# Side-chain replacements in a minibinder against a sugar O-acetyltransferase

Target, a sugar O-acetyltransferase from Gammaproteobacteria: MKVGARVRIKPGLVVRHPANVHLGDDVRINLNCLLQAHAPIHIGERTMIAANCAVVTANHDTGARGLEAFDARIPRPVRIGSDCWLGAGVLVLPGVTIGDGTVVGAGSVVVRDLPPQSVCVGVPARPVKERPRR

Starting binder: MSPAEIREQVRLQARYARARGADDLADAAERALRRNPRISPTEFSQFWVRLFKKASSDDEVNELVEVYDEGYAEFRRRRRGGDDDDDDDDDD

Computed backbone of the complex, before any changes:
Amino acid sequence: MKVGARVRIKPGLVVRHPANVHLGDDVRINLNCLLQAHAPIHIGERTMIAANCAVVTANHDTGARGLEAFDARIPRPVRIGSDCWLGAGVLVLPGVTIGDGTVVGAGSVVVRDLPPQSVCVGVPARPVKERPRR
Amino acid sequence: MSPAEIREQVRLQARYARARGADDLADAAERALRRNPRISPTEFSQFWVRLFKKASSDDEVNELVEVYDEGYAEFRRRRRGGDDDDDDDDDD
């Protein structure tokens, strides 16, 4: 696992395939999180991940269930930008990019890309407003 | 998504799991439906997080992802029949 400077991780983190995980500087991961890195996981600097979150990647394109998808291992990585904040119990599914500075509300499920500098909530997570400056 | 919509998504995910022979997953989803007449977003996400935490092999992870996606896709298809919500149909 490539880990930047001043990374803080609370107990209970489970990491699968740690060679595929990249944590930027000043990343904080709270209790009992999961990083399933069957494809690469990148978490940008200063991003905070609250308790009980999971980031899941896969090597198959689960949206293309034809024979062609069966024969090809297509990586579905996750990239979480810098200065993000994921609330408690957030689930991030394979193939997602979360733009820099985005807040994801507790209990949200992220199934598609999220824009930067936004507050996103729900199942599925959707932007509901721009992130307040302060 | 309302608690009723979340329950419908879970029901469809359970049906898909059963149909493909993922019986342990189907049983878990059916138990969640019986125990929770309303399923909050947090309860829904934590149900899936616990399942992903138990998965140890690529095949187990891929099965969970497939069941999630196919049940959600079916949920989206049914809403389209009279639906004025966002058409967020990435899988098709």
């Amino acid at each position: 696992m490539k880990v930047g400077a001043r990374v803080r991780i609370k107990p209970g983190l489970v990491v699968r395939h740690p060679a595929n995980v990249h944590l930027g500087d000043d990343v904080r991961i709270n209790l009992n999180c999961l990083l399933q890195a069957h494809a690469p996981i990148h978490i940008g600097e200063r991003t905070m991940i609250a308790a009980n979150c999971a980031v899941v990647t896969a090597n198959h394109d689960t949206g293309a269930r034809g024979l062609e998808a069966f024969d090809a291992r297509i990586p579905r990585p996750v990239r979480i930008g810098s200065d993000c904040w994921l609330g408690a119990g957030v689930l991030v599914l394979p193939g997602v990019t979360i733009g820099d500075g985005t807040v994801v509300g507790a209990g949200s499920v992220v199934v598609r890309d999220l824009p930067p500098q936004s507050v996103c909530v729900g199942v599925p997570a959707r932007p509901v407003k721009e992130r307040p400056r302060r | 998504m309302s608690p009723a919509e979340i329950r419908e998504q879970v029901r469809l995910q359970a049906r898909y799991a059963r149909a493909r022979g993922a019986d342990d997953l189907a049983d878990a989803a059916e138990r969640a439906l019986r125990r929770n007449p309303r399923i909050s977003p947090t309860e829904f996400s934590q149900f899936w997080v616990r399942l992903f935490k138990k998965a140890s092999s690529d095949d187990e992870v891929n099965e969970l992802v497939e069941v999630y996606d196919e049940g959600y896709a079916e949920f989206r298809r049914r809403r389209r029949g009279g639906d004025d919500d966002d058409d967020d149909d990435d899988d098709d």

All structures and binding effects described here were predicted by computation rather than measured in the laboratory.

Round 1. When Ser45Gly was introduced into the binder, the predicted complex was much weaker. Ser45, in helix 3, had hydrogen-bonded to the backbone of target Gly89 and rested against target Gly107, whereas glycine only grazed Gly89. A small hydroxyl side chain probably suits these glycine-containing loops because it can approach their exposed backbone.

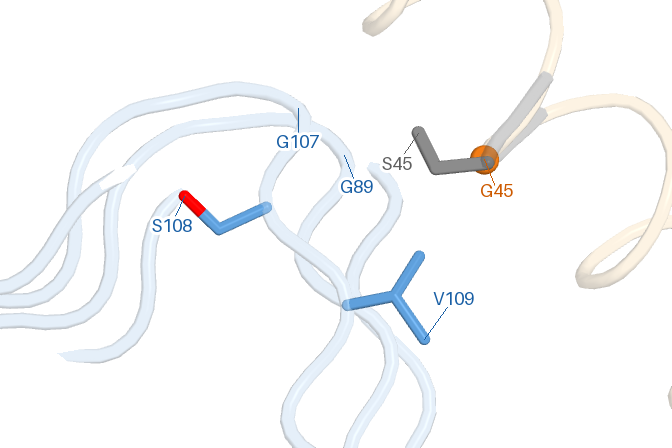
Ser45Gly near target Gly89 and Gly107, with the old side chain gray, the new one orange and target residues blue. Here and below, any dashes link polar atoms that lie close in one sampled model; some don't hold up in repeat predictions, and the text doesn't count them.

Round 2. Met1Val/Phe44Leu was evaluated for its effect on binding, and the prediction was strongly unfavorable. In the parent sequence, Met1 at the N terminus and Phe44 in helix 3 both touched target Val123, and Phe44 also reached target Val109. The variant could not be placed reliably on the target. Smaller side chains may have covered these valines poorly, although the two effects were not separable.

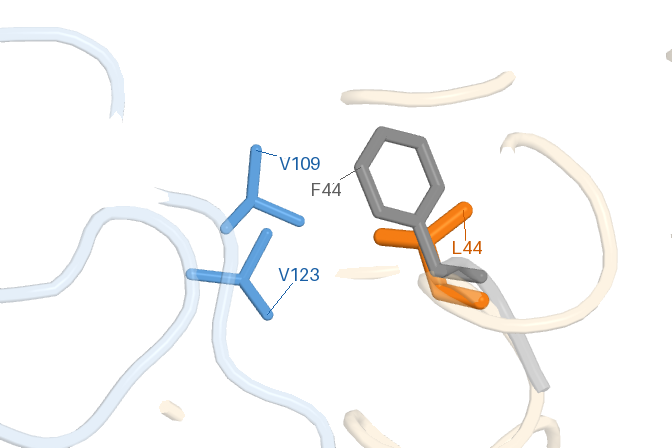
Phe44Leu beside target Val109 and Val123.

Round 3. With Thr42Leu/Tyr68Glu applied, expected binding was greatly reduced, and no dependable pose emerged. Thr42 in helix 3 had only brushed target Gly107, but Tyr68 in helix 4 had covered target Leu93, Val109 and Val111. A carboxylate against this nonpolar patch was the likelier cause, though neither replacement was tested alone.

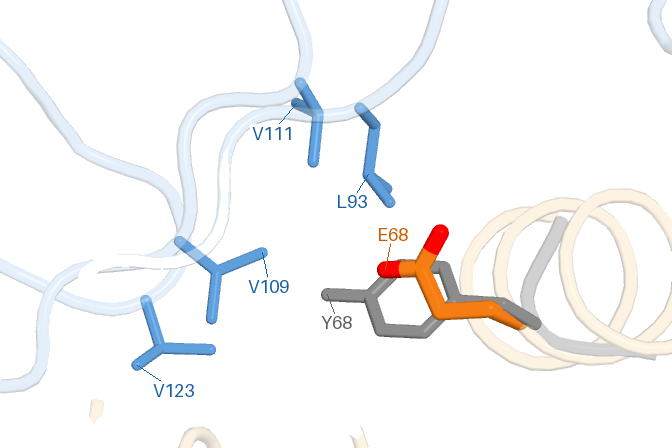
Tyr68Glu, laid onto the parent pose, with target Leu93, Val109 and Val111.

Round 4. When Asp69Glu was introduced, the modelled complex was much tighter. Asp69, in helix 4, had made only marginal contact with target Arg76 and Leu93, while Glu69 formed a salt bridge with that arginine. The extra methylene apparently brought the same negative charge within pairing distance. This variant became the parent sequence.

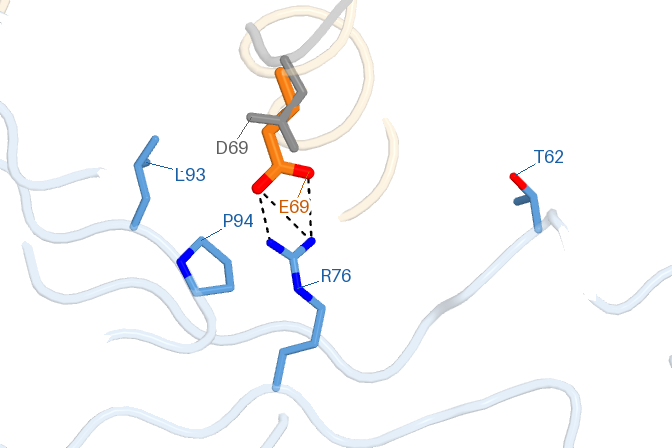
Asp69Glu with target Arg76 and Leu93.

Round 5. The computed effect of Phe52Trp/Lys53Gln, both in helix 3, was strongly unfavorable. Trp52 kept the contacts of Phe52 with target Val56 and Leu91, adding Leu93 and a backbone hydrogen bond to target Gln36. Gln53 stayed against target Leu34 but exchanged the lysine's hydrogen bond to the target Asn32 backbone for a backbone bond to target Arg16. Binder Ser45 lost contact with target Gly107, suggesting that the helix had shifted. The parent sequence was retained.

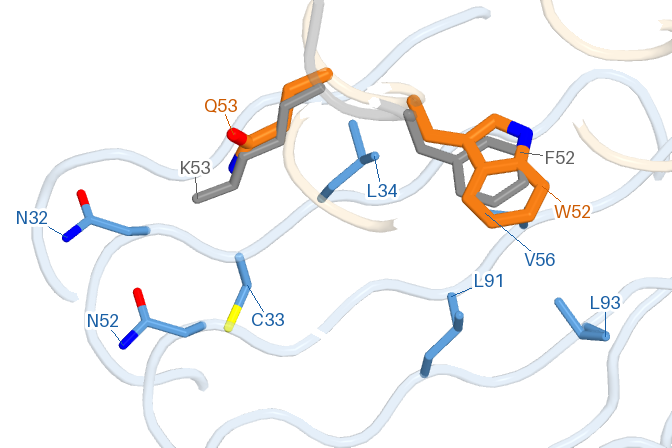
Phe52Trp/Lys53Gln with target Asn32, Leu34, Val56, Leu91 and Leu93.

Round 6. With Phe52Ser/Tyr68Arg applied, predicted binding fell sharply, and the binder's position became uncertain. Phe52 had covered target Val56 and Leu91, and Tyr68 the neighboring Leu93, Val109 and Val111. Serine is small and polar and arginine is charged, so either could have been a poor substitute for an aromatic ring on this hydrophobic surface.

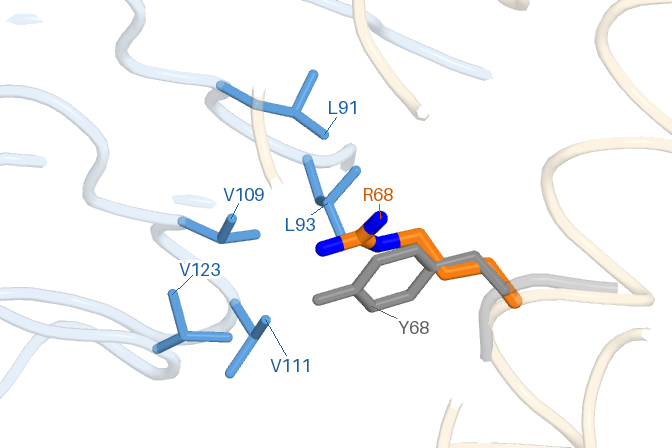
Tyr68Arg, laid onto the parent pose, with target Leu93, Val109 and Val111.

Round 7. When Phe44Val/Phe52Arg was introduced, the complex was predicted to be far weaker and had no reliable arrangement. Valine offered less reach than Phe44 toward target Val109 and Val123, while arginine put a charge where Phe52 had met target Val56 and Leu91. Both changes plausibly disrupted the nonpolar face of helix 3.

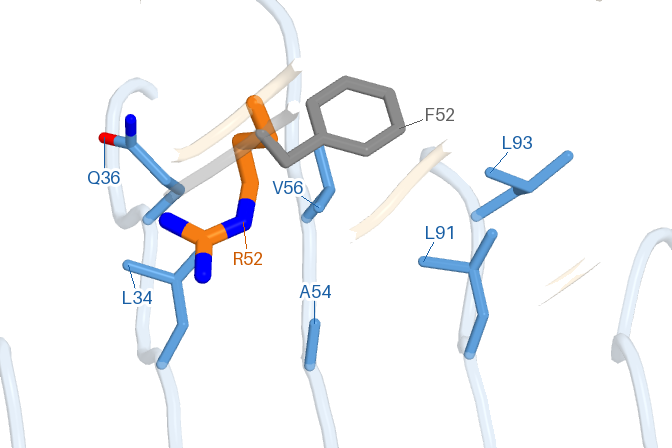
Phe52Arg, laid onto the parent pose, with target Val56 and Leu91.

Round 8. Ser56Pro was evaluated, and the computed call was strongly unfavorable, with no trustworthy pose. Ser56 lay in the loop between helices 3 and 4 and only skimmed target Arg16, so lost contact explained little. Proline restricts the backbone and lacks an amide hydrogen, and it may have distorted the turn that positions the two helices.

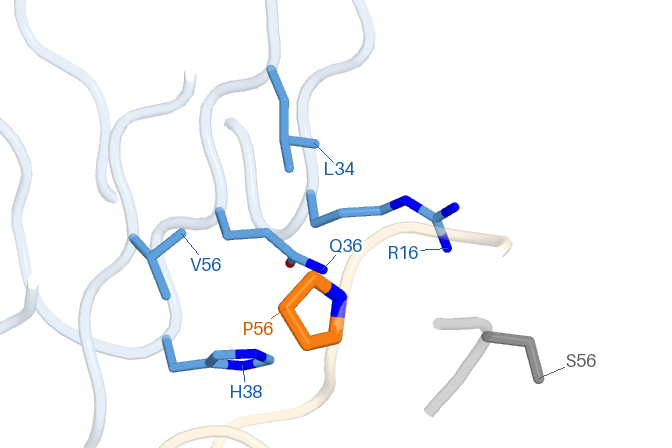
Ser56Pro, laid onto the parent pose, near target Arg16, Gln36 and His38.

Round 9. With Met1Leu/Asp89Glu applied, modelled binding was greatly reduced. Leu1 kept the methionine's contact with target Val123 and added target Pro124, which binder Tyr72 also reached. Position 89, in the binder's acidic tail, made no stable contact as either residue. The contacts did not account for the loss.

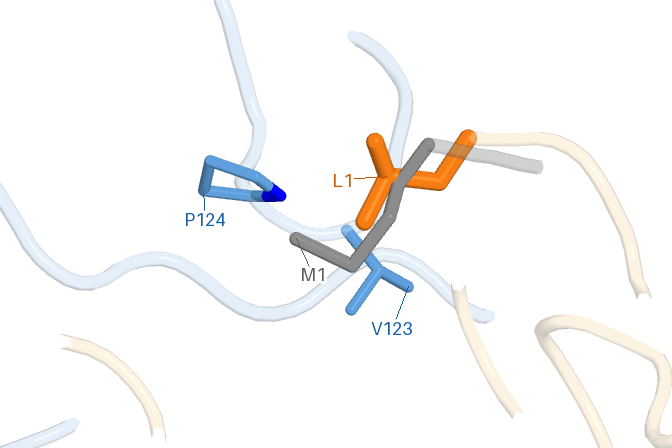
Met1Leu beside target Val123 and Pro124.

Round 10. When Tyr68Gln/Asp91Leu was introduced, the predicted complex was much weaker and its geometry unreliable. Asp91 in the tail had no persistent target partner, whereas Tyr68 had lain across target Leu93, Val109 and Val111. Neutral glutamine thus accompanied the same result as glutamate and arginine, which suggested a need for the ring itself, although each variant carried a second replacement.

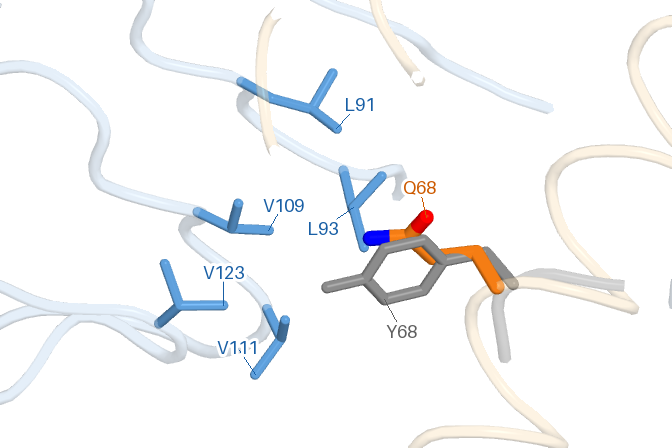
Tyr68Gln with target Leu93, Val109 and Val111.

Round 11. The predicted effect of Gln46Leu/Glu69Ile was about neutral. In helix 3, the hydrogen bond from Gln46 to the target Asn52 backbone gave way to glancing leucine contacts with target Asn52 and Gly89. Ile69 gave up the salt bridge to target Arg76 and settled against target Ala64 and Leu67.

Elsewhere, binder Glu66 met target Gly63, binder Glu70 hydrogen-bonded to the target Gly66 backbone, and binder Tyr72 reached target Pro124, while binder Val49 lost target Leu91. The new helix 4 contacts may have offset the losses. Neither replacement was carried forward.

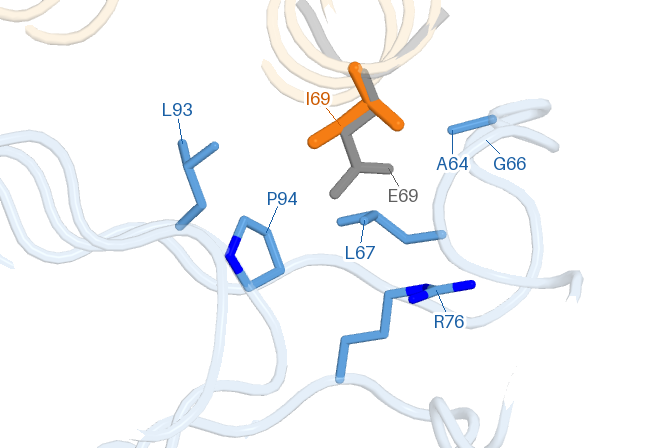
Glu69Ile with target Ala64, Leu67 and Arg76.

Round 12. With Pro41Ser applied, expected binding was essentially maintained. Both residues, early in helix 3, made only light contact with target Gly107 and Val123. Serine also brushed target Ala106, and binder Tyr72 again reached target Pro124. The position appeared peripheral, and the parent sequence was kept.

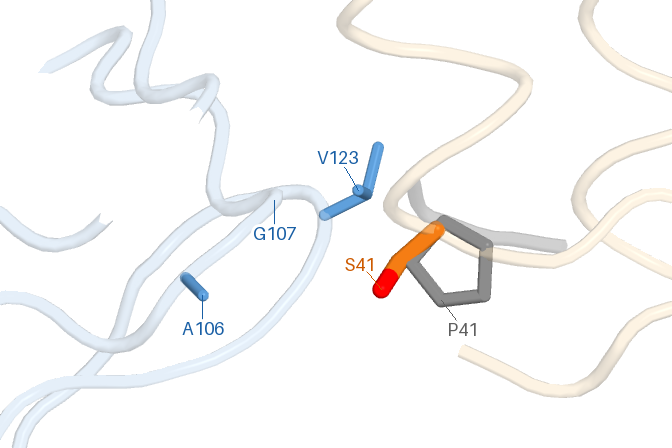
Pro41Ser near target Ala106, Gly107 and Val123.

Round 13. When Asp91Glu was introduced, the modelled complex was about as tight as before. Asp91 had no lasting contact, and Glu91 merely grazed target Arg126. Unlike in round 4, lengthening an acid produced no salt bridge, perhaps because the tail was too mobile. The replacement was not retained.

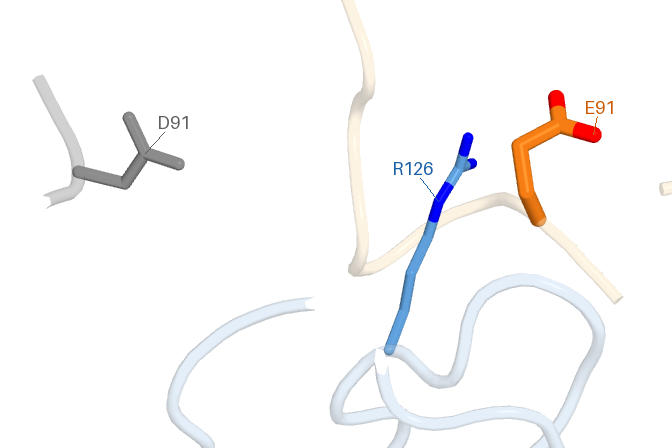
Asp91Glu near target Arg126, with the parent binder laid onto the variant's pose.

Round 14. Ser56Pro/Asp91Leu was evaluated, and the prediction was strongly unfavorable, with the binder's placement unresolved. Ser56 had lightly touched target Arg16, and Asp91 had no regular partner. Ser56Pro alone had behaved this way in round 8, so it was sufficient to explain the result, and the tail leucine provided no rescue.

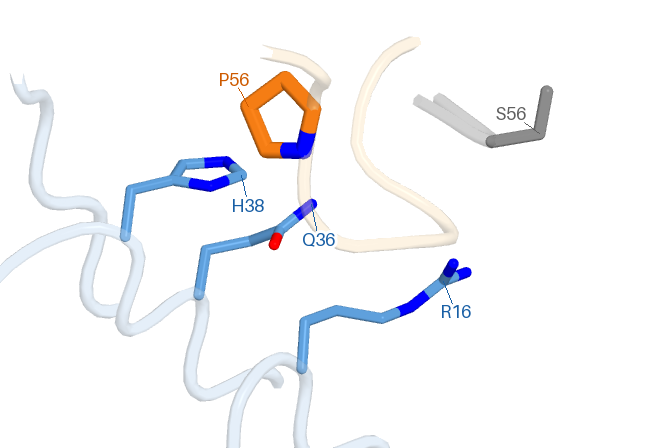
Ser56Pro, laid onto the parent pose, with target Arg16, Gln36 and His38.

Round 15. With Phe52Trp applied alone, predicted binding was greatly reduced. Tryptophan preserved the contacts with target Val56 and Leu91 and extended to target Leu34 and Leu93, so contact loss was not the explanation. The larger indole may have fitted the site less well than a phenyl ring. This replacement could by itself account for round 5, leaving the effect of Lys53Gln unknown.

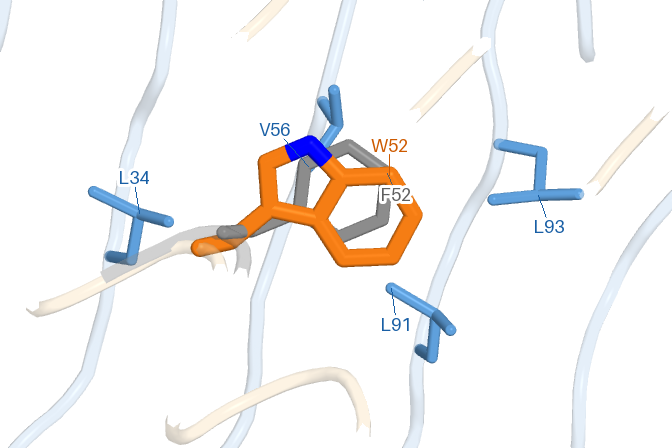
Phe52Trp with target Leu34, Val56, Leu91 and Leu93.

Round 16. When Asp92Thr was introduced, the predicted complex was essentially no different. Neither residue at the binder's C terminus engaged the target consistently, so this terminal side-chain charge appeared dispensable. The parent sequence was unchanged.

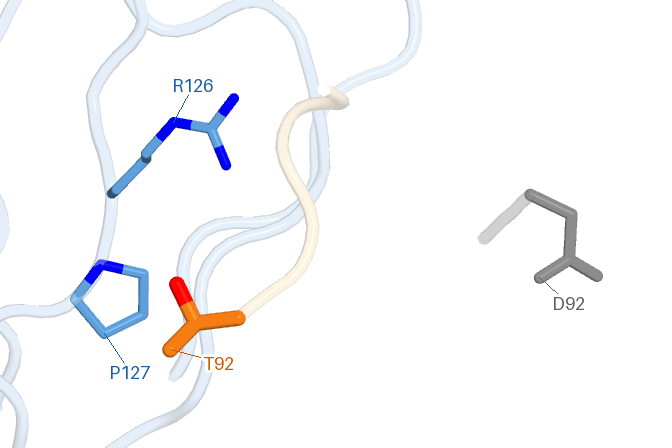
Asp92Thr with target Arg126 and Pro127, the parent binder laid onto the variant's pose.

Round 17. The computed call for Gln46Glu was strongly unfavorable. The hydrogen bond to the target Asn52 backbone disappeared, and Glu46 found no stable partner, although binder Tyr72 gained target Pro124. Leucine had also lost this bond in round 11 without a net penalty, albeit alongside another replacement. An unpaired negative charge near the target backbone was therefore a likelier cause than the missing bond alone.

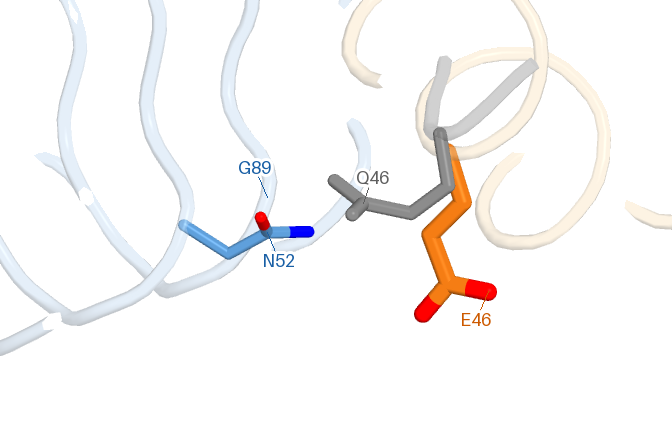
Gln46Glu near target Asn52 and Gly89.

Round 18. With Phe44Leu applied alone, expected binding was reduced. Leu44 still touched target Val123 but no longer reached Val109, suggesting that the ring was needed to span both valines. The loss was milder than in round 2, so Met1Val had probably contributed there. Binder Tyr72 again met target Pro124, a contact that had accompanied both neutral and unfavorable predictions.

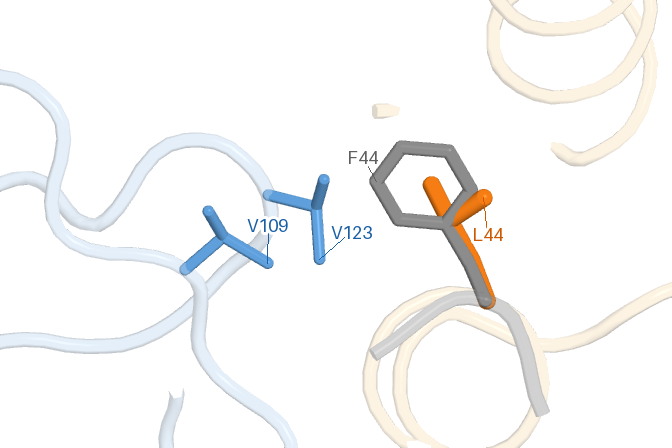
Phe44Leu with target Val109 and Val123.

Round 19. When Val49Ile/Arg76Lys was introduced, the predicted complex was tighter. Ile49, in helix 3, kept the valine's contacts with target Ala54 and Leu91 and added target Gly89. Binder Arg76, in helix 4, had sat near the like-charged target Arg112, whereas Lys76 had no sustained contact. Fuller packing, reduced repulsion or both may have been responsible. The gain came despite loss of the hydrogen bond between binder Gln46 and target Asn52, and both replacements were carried forward.

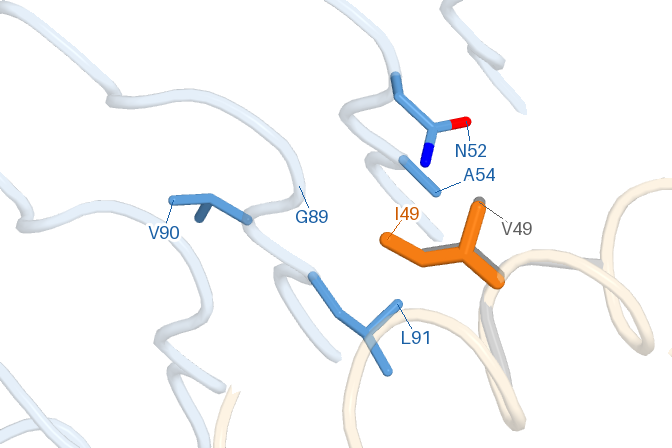
Val49Ile with target Ala54, Gly89 and Leu91.

The best design overall was that of round 19, which differed from the start by Val49Ile/Asp69Glu/Arg76Lys. It was predicted to bind far better than the starting binder, and its interface was modelled with confidence.

Final binder: MSPAEIREQVRLQARYARARGADDLADAAERALRRNPRISPTEFSQFWIRLFKKASSDDEVNELVEVYEEGYAEFKRRRRGGDDDDDDDDDD

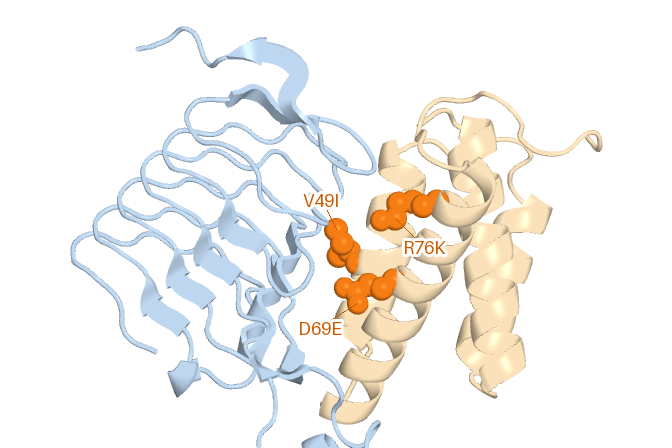
The whole final complex, with the target pale blue, the binder pale orange and the side chains that differ from the start as orange spheres.

The predictions favored a binder that covered the target's hydrophobic surface with closely sized side chains from helices 3 and 4. These were Phe44 over target Val109 and Val123, Phe52 over target Val56, Leu91 and Leu93, and Tyr68 over target Leu93, Val109 and Val111. Ile49 added a branched aliphatic group at target Ala54, Gly89 and Leu91, although its benefit was not isolated. Binder Trp48 and Val65, never varied, contacted target Leu91 and Pro94, respectively.

Among polar positions, the predictions favored a small hydrogen-bonding side chain at binder position 45, facing the target Gly89 backbone, and glutamate over aspartate at binder position 69, reaching target Arg76. Isoleucine there was tolerated in one paired variant. The final model also had hydrogen bonds from binder Lys53 to target Asn32 and Asn52, from the backbone of binder Ala55 and Ser56 to target Arg16, and from binder Asp58 to target His17 and His38.

In the binder, the predictions disfavored glycine at position 45, glutamate at 46, proline at 56, a smaller side chain at 44 and tryptophan at 52. Polar or charged residues at 52 and 68, and either replacement of Met1, also fared poorly, though only in paired variants. The single replacements at position 41 and at the end of the acidic tail made little predicted difference.